The starting design is an 86-residue minibinder against testis-expressed sequence 11 from Pelobates cultripes. The structures and binding effects described here all come from computation, not measurement.

Target sequence: MMSDACLLSYKLSLFCTCDRLILVAQKSCLLMAAAVDMDRAREATDHSEQVELLTKSLNHIQLCQEIWRVLQSTGDFSQDPTEVLLLLYEFEIRAKLNDPRLETVVEAVWELPMLNLKTLETIAHLSMEAPAYYPTICKRALQGALSLHKKQDPMDITRFR

Starting binder: MKKMTREELEKIVDELISLIYKIVNGEDSEEAYRKAEKILEKMSKDELTELFEILMERFIKDPDEAILIFFVFDILPMVYIRKSFR

The binder sits on a largely helical surface, mainly through its third, fourth and fifth helices. Its F52, L76, P77 and Y80 gather around target M32, with Y80 also hydrogen-bonding to target D39. Binder F70 covers target L12, C16 and L21, while binder M78, I81 and F85 reach the patch around target L85 and Y89. Salt bridges link binder K45 to target D39 and binder D74 to target K27.

Each round mutates the parent sequence, the best design so far, and its mutations are kept only if they improve on it.

## Round 1

With E53F and P77F, the binder is predicted to perform far worse than the parent sequence. E53 has no steady target contact, whereas P77 rests on target S28 and M32. The variant cannot be placed reliably, so crowding by the new ring at 77 is only a plausible explanation.

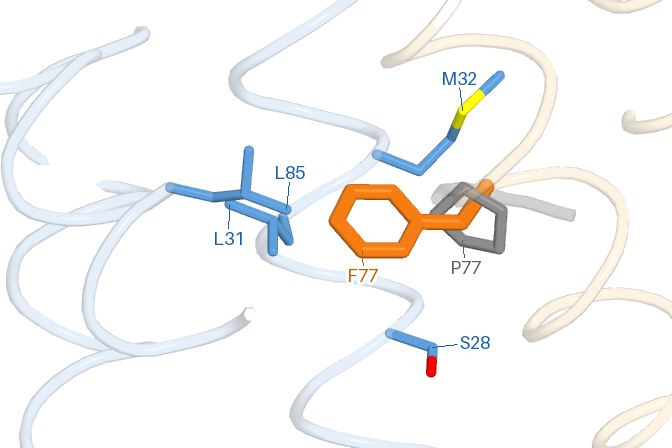
P77F near target S28, L31, M32 and L85, with the old side chain gray, the new one orange and target residues blue. The close-ups each come from a single predicted structure, whose polar contacts are dashed; a bond that most other predictions lack is treated as absent in the text.

## Round 2

For F70K with S84A, the computed verdict is a roughly equivalent binder. K70 gives up target L12 and C16 but lies along L21 and V24, presumably using its nonpolar stem. Binder position 84, previously marginal, gains a backbone hydrogen bond to target R42. These changes may offset each other, and the parent stays.

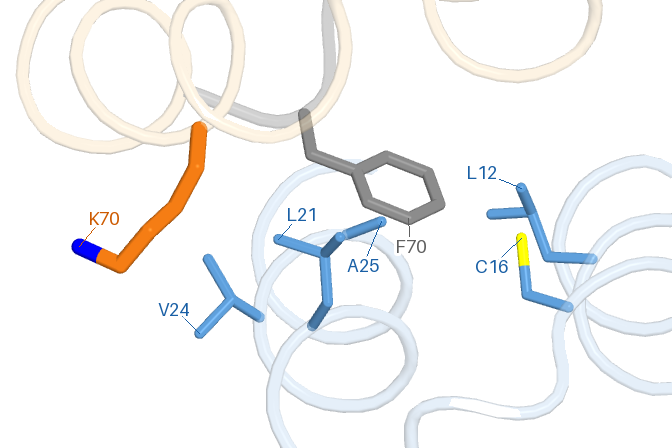
F70K with target L12, C16, L21, V24 and A25.

## Round 3

F59R and Y80L together give much poorer predicted binding, with no dependable pose. F59 has no steady target contact, but Y80 spans target M32, A35, V36 and D39. Leucine offers neither the broad ring nor the hydroxyl for bonding to D39, making it the likelier culprit.

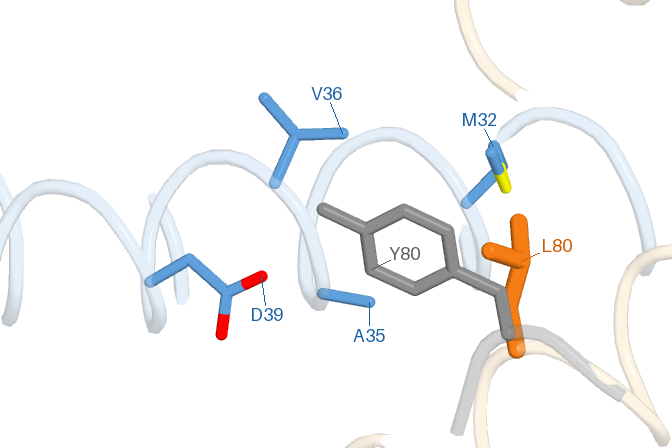
Y80L, laid onto the earlier pose, with target M32, A35, V36 and D39.

## Round 4

I read D74T with F85M as a loss for predicted binding. Threonine forfeits the salt bridge to target K27 and only grazes target V24 and S28. Binder M85 keeps target L88 but loses Y89 and T122, suggesting that a flexible chain covers this patch less well than a ring.

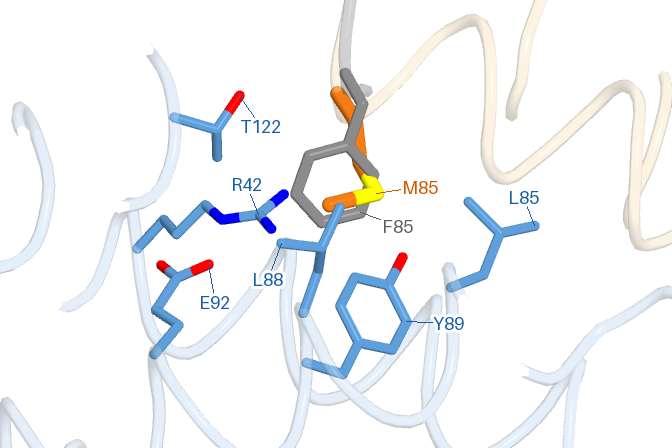
F85M with target R42, L85, L88, Y89, E92 and T122.

## Round 5

The L48M, I81T variant is expected to bind less strongly than the parent, and its placement is uncertain. L48 only brushes target M32, while I81 nestles against target L31, L85 and Y89. A hydroxyl may be unwelcome among those nonpolar surfaces, though either mutation could be responsible.

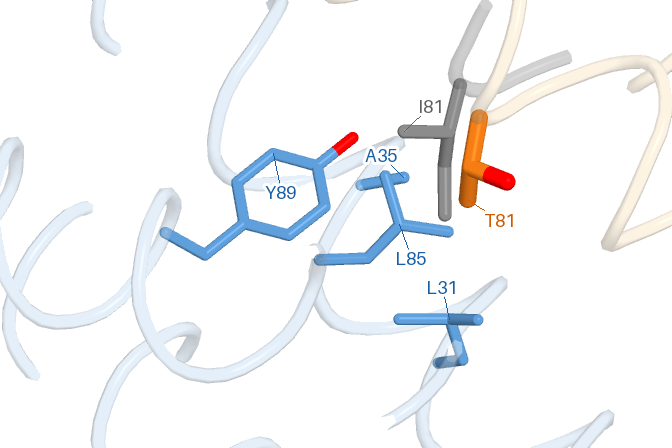
I81T with target L31, A35, L85 and Y89.

## Round 6

Y80R with S84G performs far worse than the parent in the prediction, and no reliable pose emerges. Arginine could in principle pair with target D39, but cannot reproduce the ring's packing on target M32, A35 and V36. Glycine may also loosen the fifth helix, where S84 makes only glancing contact.

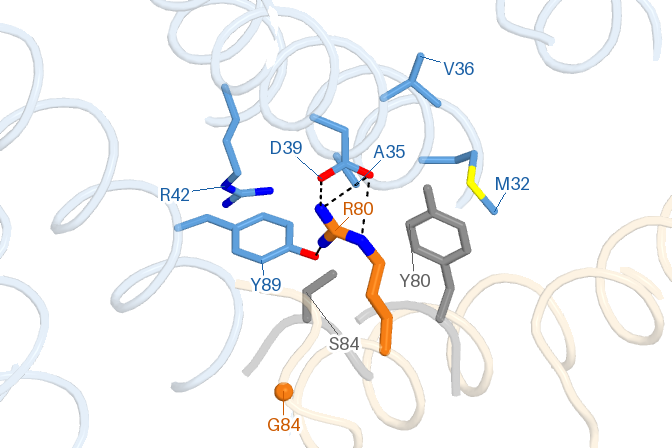
Y80R and S84G with target M32, A35, V36, D39, R42 and Y89.

## Round 7

For I60E with I81A, the computed verdict is a greatly improved binder, and both mutations enter the parent sequence. Position 60 has no steady target contact before or after. A81 loses target L31 but keeps L85 and Y89, while binder D74, P77 and M78 gain target L8, L31 and P81, respectively. A small nonpolar side chain may let the fifth helix settle better, although I60E could contribute indirectly.

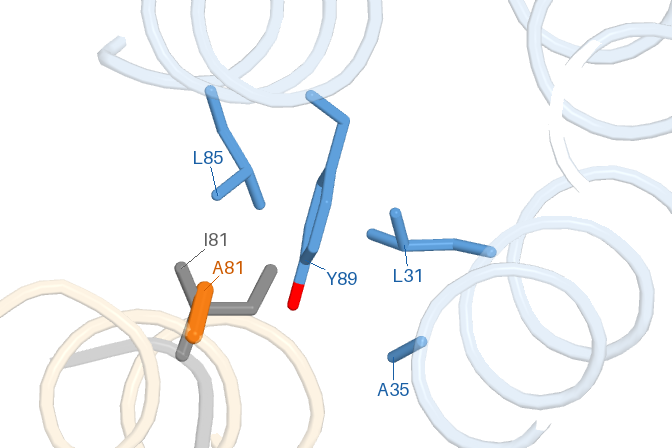
I81A with target L31, A35, L85 and Y89.

## Round 8

L48M with F71V means poorer predicted binding. Position 48 still only brushes target M32. In the current parent, F71 lies on target L8 and L12, and valine holds neither, probably for lack of reach. The pose shifts, and the binder's first helix also loses those two leucines.

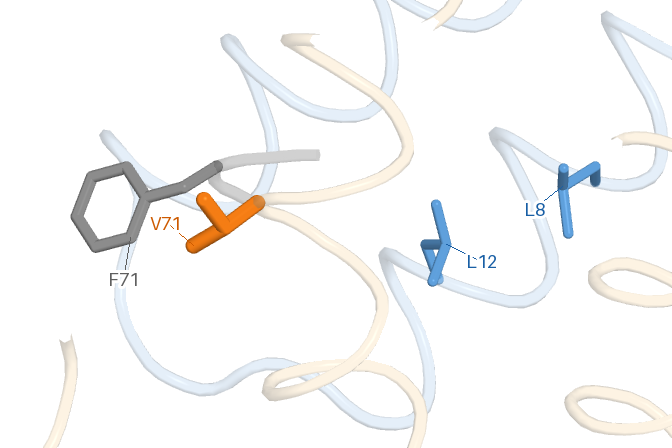
F71V with target L8 and L12.

## Round 9

As modelled, I20M with D74E is a loss for binding. D74 now contacts target L8 and forms a salt bridge with target K11, but the longer glutamate lies on target V24 instead, so charge alone seems insufficient. Position 20, in the first helix, loses its light touch on target L8.

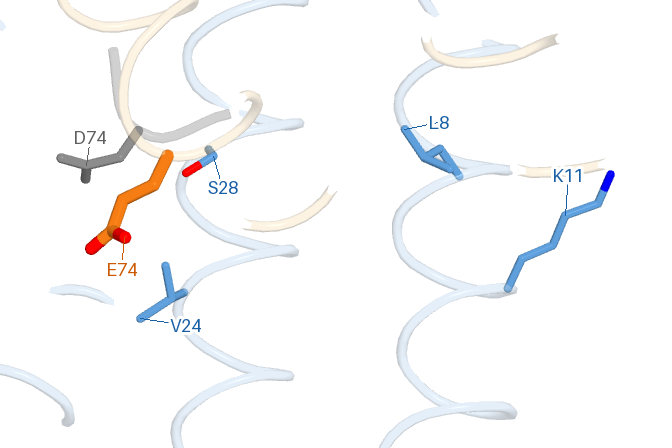
D74E with target L8, K11, V24 and S28.

## Round 10

The E30S, A81Y variant is predicted to bind far less strongly than the parent. Serine drops the hydrogen bond from binder E30 to target S3. Y81 adds target L88 to L85 and Y89, but the pose shifts and contacts with target D4, L8 and L12 disappear. The large ring may be displacing the binder.

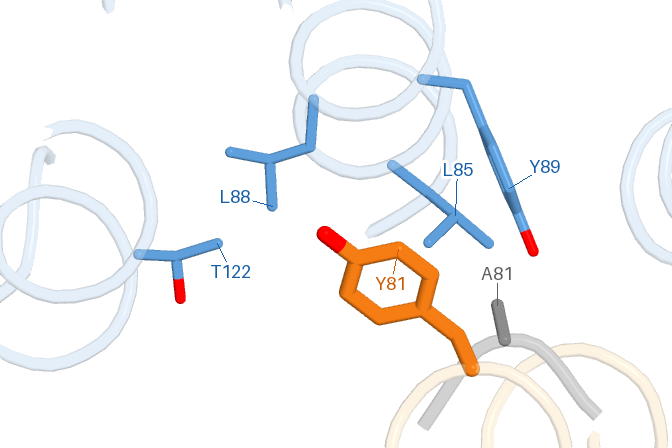
A81Y with target L85, L88, Y89 and T122.

## Round 11

I75L with P77D is predicted to perform on a par with the parent, which stays. D77 loses target M32, keeps L31, and gains a salt bridge to K27 and a hydrogen bond to S28. Polar contacts apparently can compensate for lost packing here. Binder position 75 loses its faint contact with target L8.

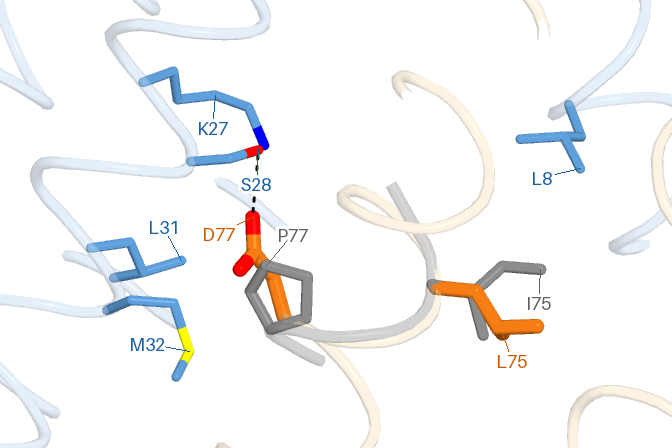
P77D and I75L with target L8, K27, S28, L31 and M32.

## Round 12

For K42A with A66V, the computed verdict is an improved binder, and both mutations are carried forward. Neither position, in the second and fourth helices, contacts the target steadily before or after, so the effect is presumably indirect. The pose shifts: binder T49 gains target V36 and binder F52 gains target A33, while the first helix leaves target L8 and L12. The gain comes despite binder D46 approaching the like-charged target D39.

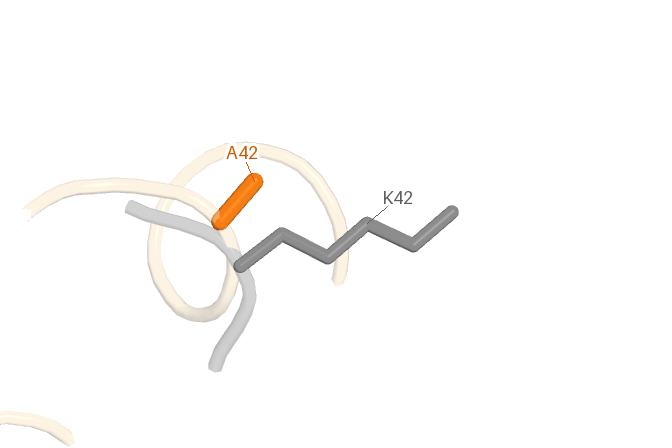
K42A, with no target residue close enough to be drawn.

## Round 13

M56L and F59A leave predicted binding poorer. Neither third-helix position has a steady target contact in either form, yet the pose shifts and the new contacts with target V36 and A33 vanish. Altered packing within the binder is possible, but the contacts do not settle the cause.

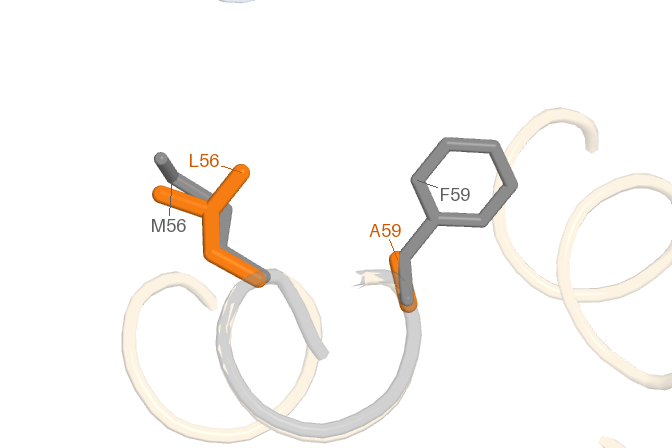
M56L and F59A, with the old binder laid onto the new pose and no target residue close enough to be drawn.

## Round 14

I count S44N with T49V as a predicted loss for binding. Loop position 44 stays out of steady contact. Although valine is more hydrophobic than threonine, V49 only skims target M32 and V36, and the salt bridge from binder E53 to target R40 is lost. The third helix appears to sit less snugly.

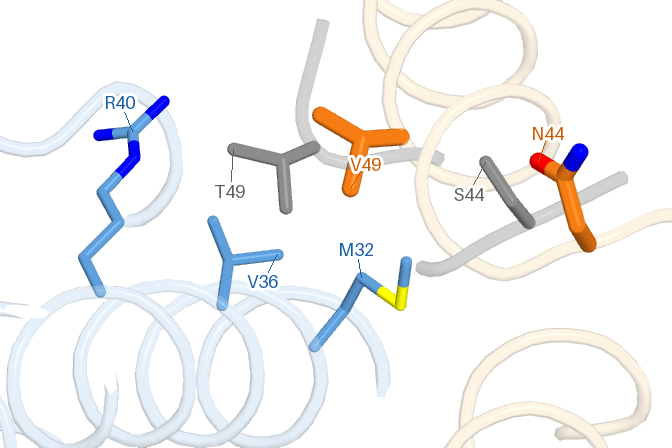
T49V and S44N with target M32, V36 and R40.

## Round 15

The I67V, R82Q variant is expected to bind far less strongly than the parent. Neither original residue contacts the target steadily, and Q82 even gains target L85. The pose shifts and the third helix loses its contacts with target V36 and A33, but the local changes do not explain so large a drop.

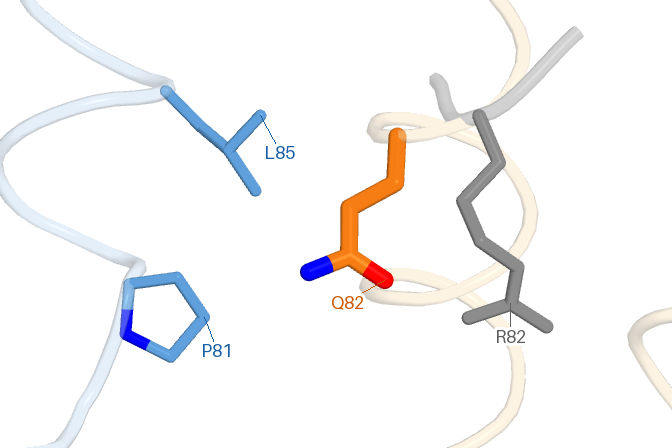
R82Q with target P81 and L85.

## Round 16

M56L with P77A performs worse than the parent in the prediction. P77 covers target S28, L31 and M32, whereas alanine keeps only S28, without the polar bonds aspartate supplied. Binder L56 just grazes target L8 in a shifted pose. M56L also featured in round 13, so it may share the blame.

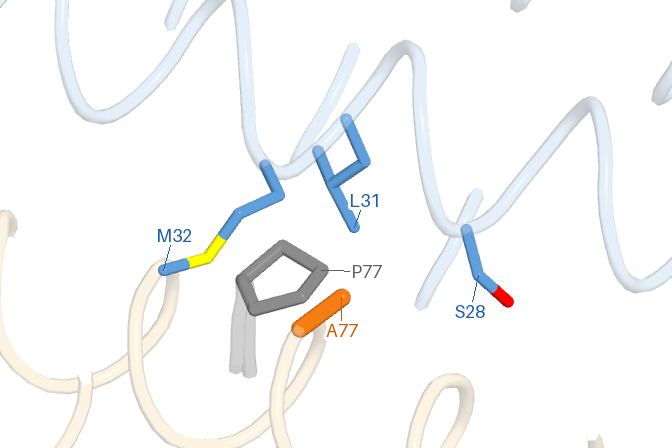
P77A with target S28, L31 and M32.

## Round 17

For L68V with F71L, the computed verdict is a severely impaired binder. In this parent, L68 rests on target A25, while F71 covers target A25 and C29 and makes a backbone hydrogen bond to target S28. Both smaller replacements lose steady contact as the pose shifts, suggesting that the fourth helix needs bulk here.

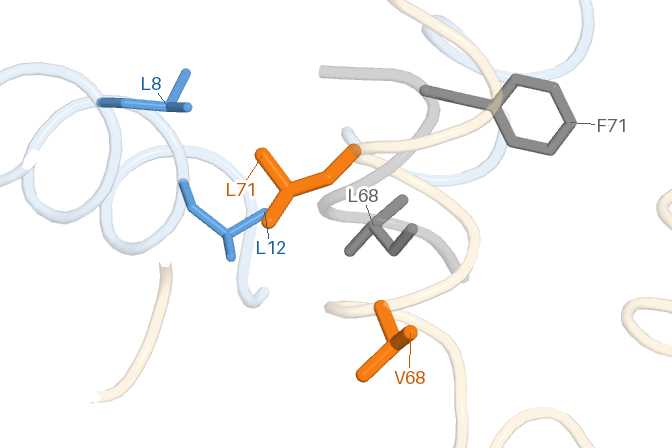
F71L and L68V, with the old binder laid onto the new pose, beside target L8 and L12.

## Round 18

V24P with L76G gives much poorer predicted binding. Glycine removes the packing of L76 on target M32. Binder position 24 has no steady target contact either way, but proline there and glycine at 76 could each destabilize a helix. The pose shifts, breaking the salt bridge from binder E53 to target R40.

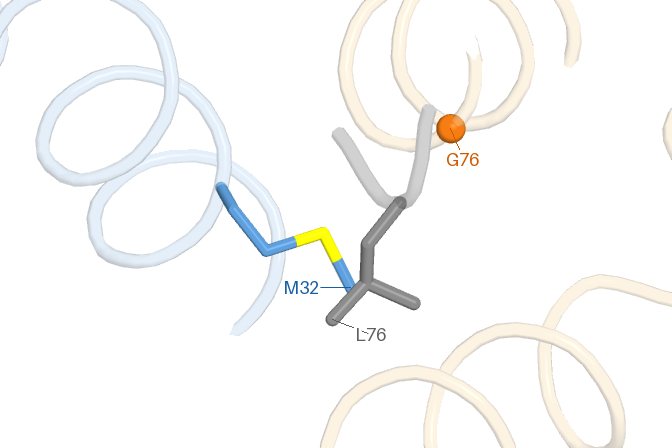
L76G with target M32.

## What this target favors

The best design is the round 12 variant, carrying K42A, I60E, A66V and I81A. It has a confidently modelled interface and is predicted to bind far better than the start.

Final binder: MKKMTREELEKIVDELISLIYKIVNGEDSEEAYRKAEKILEAMSKDELTELFEILMERFEKDPDEVILIFFVFDILPMVYARKSFR

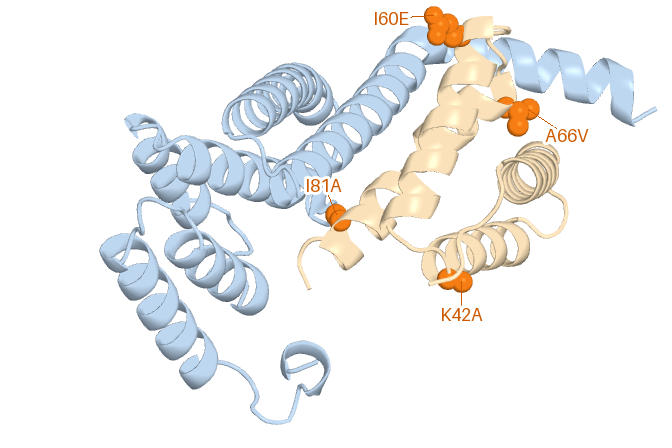
The final complex, with the target pale blue, the binder pale orange and side chains that differ from the start as orange spheres.

Because every round pairs two mutations, preferences at single positions are inferences. The predictions favor nonpolar cover of target M32 by binder F52, L76, P77 and Y80, with tyrosine also hydrogen-bonding to target D39. They favor bulk at binder L68 and F71, against target A25 and C29. On the patch around target L85 and Y89, they favor a small nonpolar residue at binder 81 and an aromatic ring at binder 85.

Around this core, the preferred design has T49 on target V36 and three salt bridges: binder K45 to target D39, binder E53 to target R40, and binder D74 to target K27. Lysine at binder 70 and aspartate at 77 appear tolerable in the earlier parents.

The predictions argue against replacing binder Y80, shrinking F71, swapping D74 for threonine or glutamate, placing large rings at 77 or 81, and putting glycine or proline into the helices where they were tried. They also favor checking the whole pose after any mutation, since residues with no target contact can accompany both gains and losses.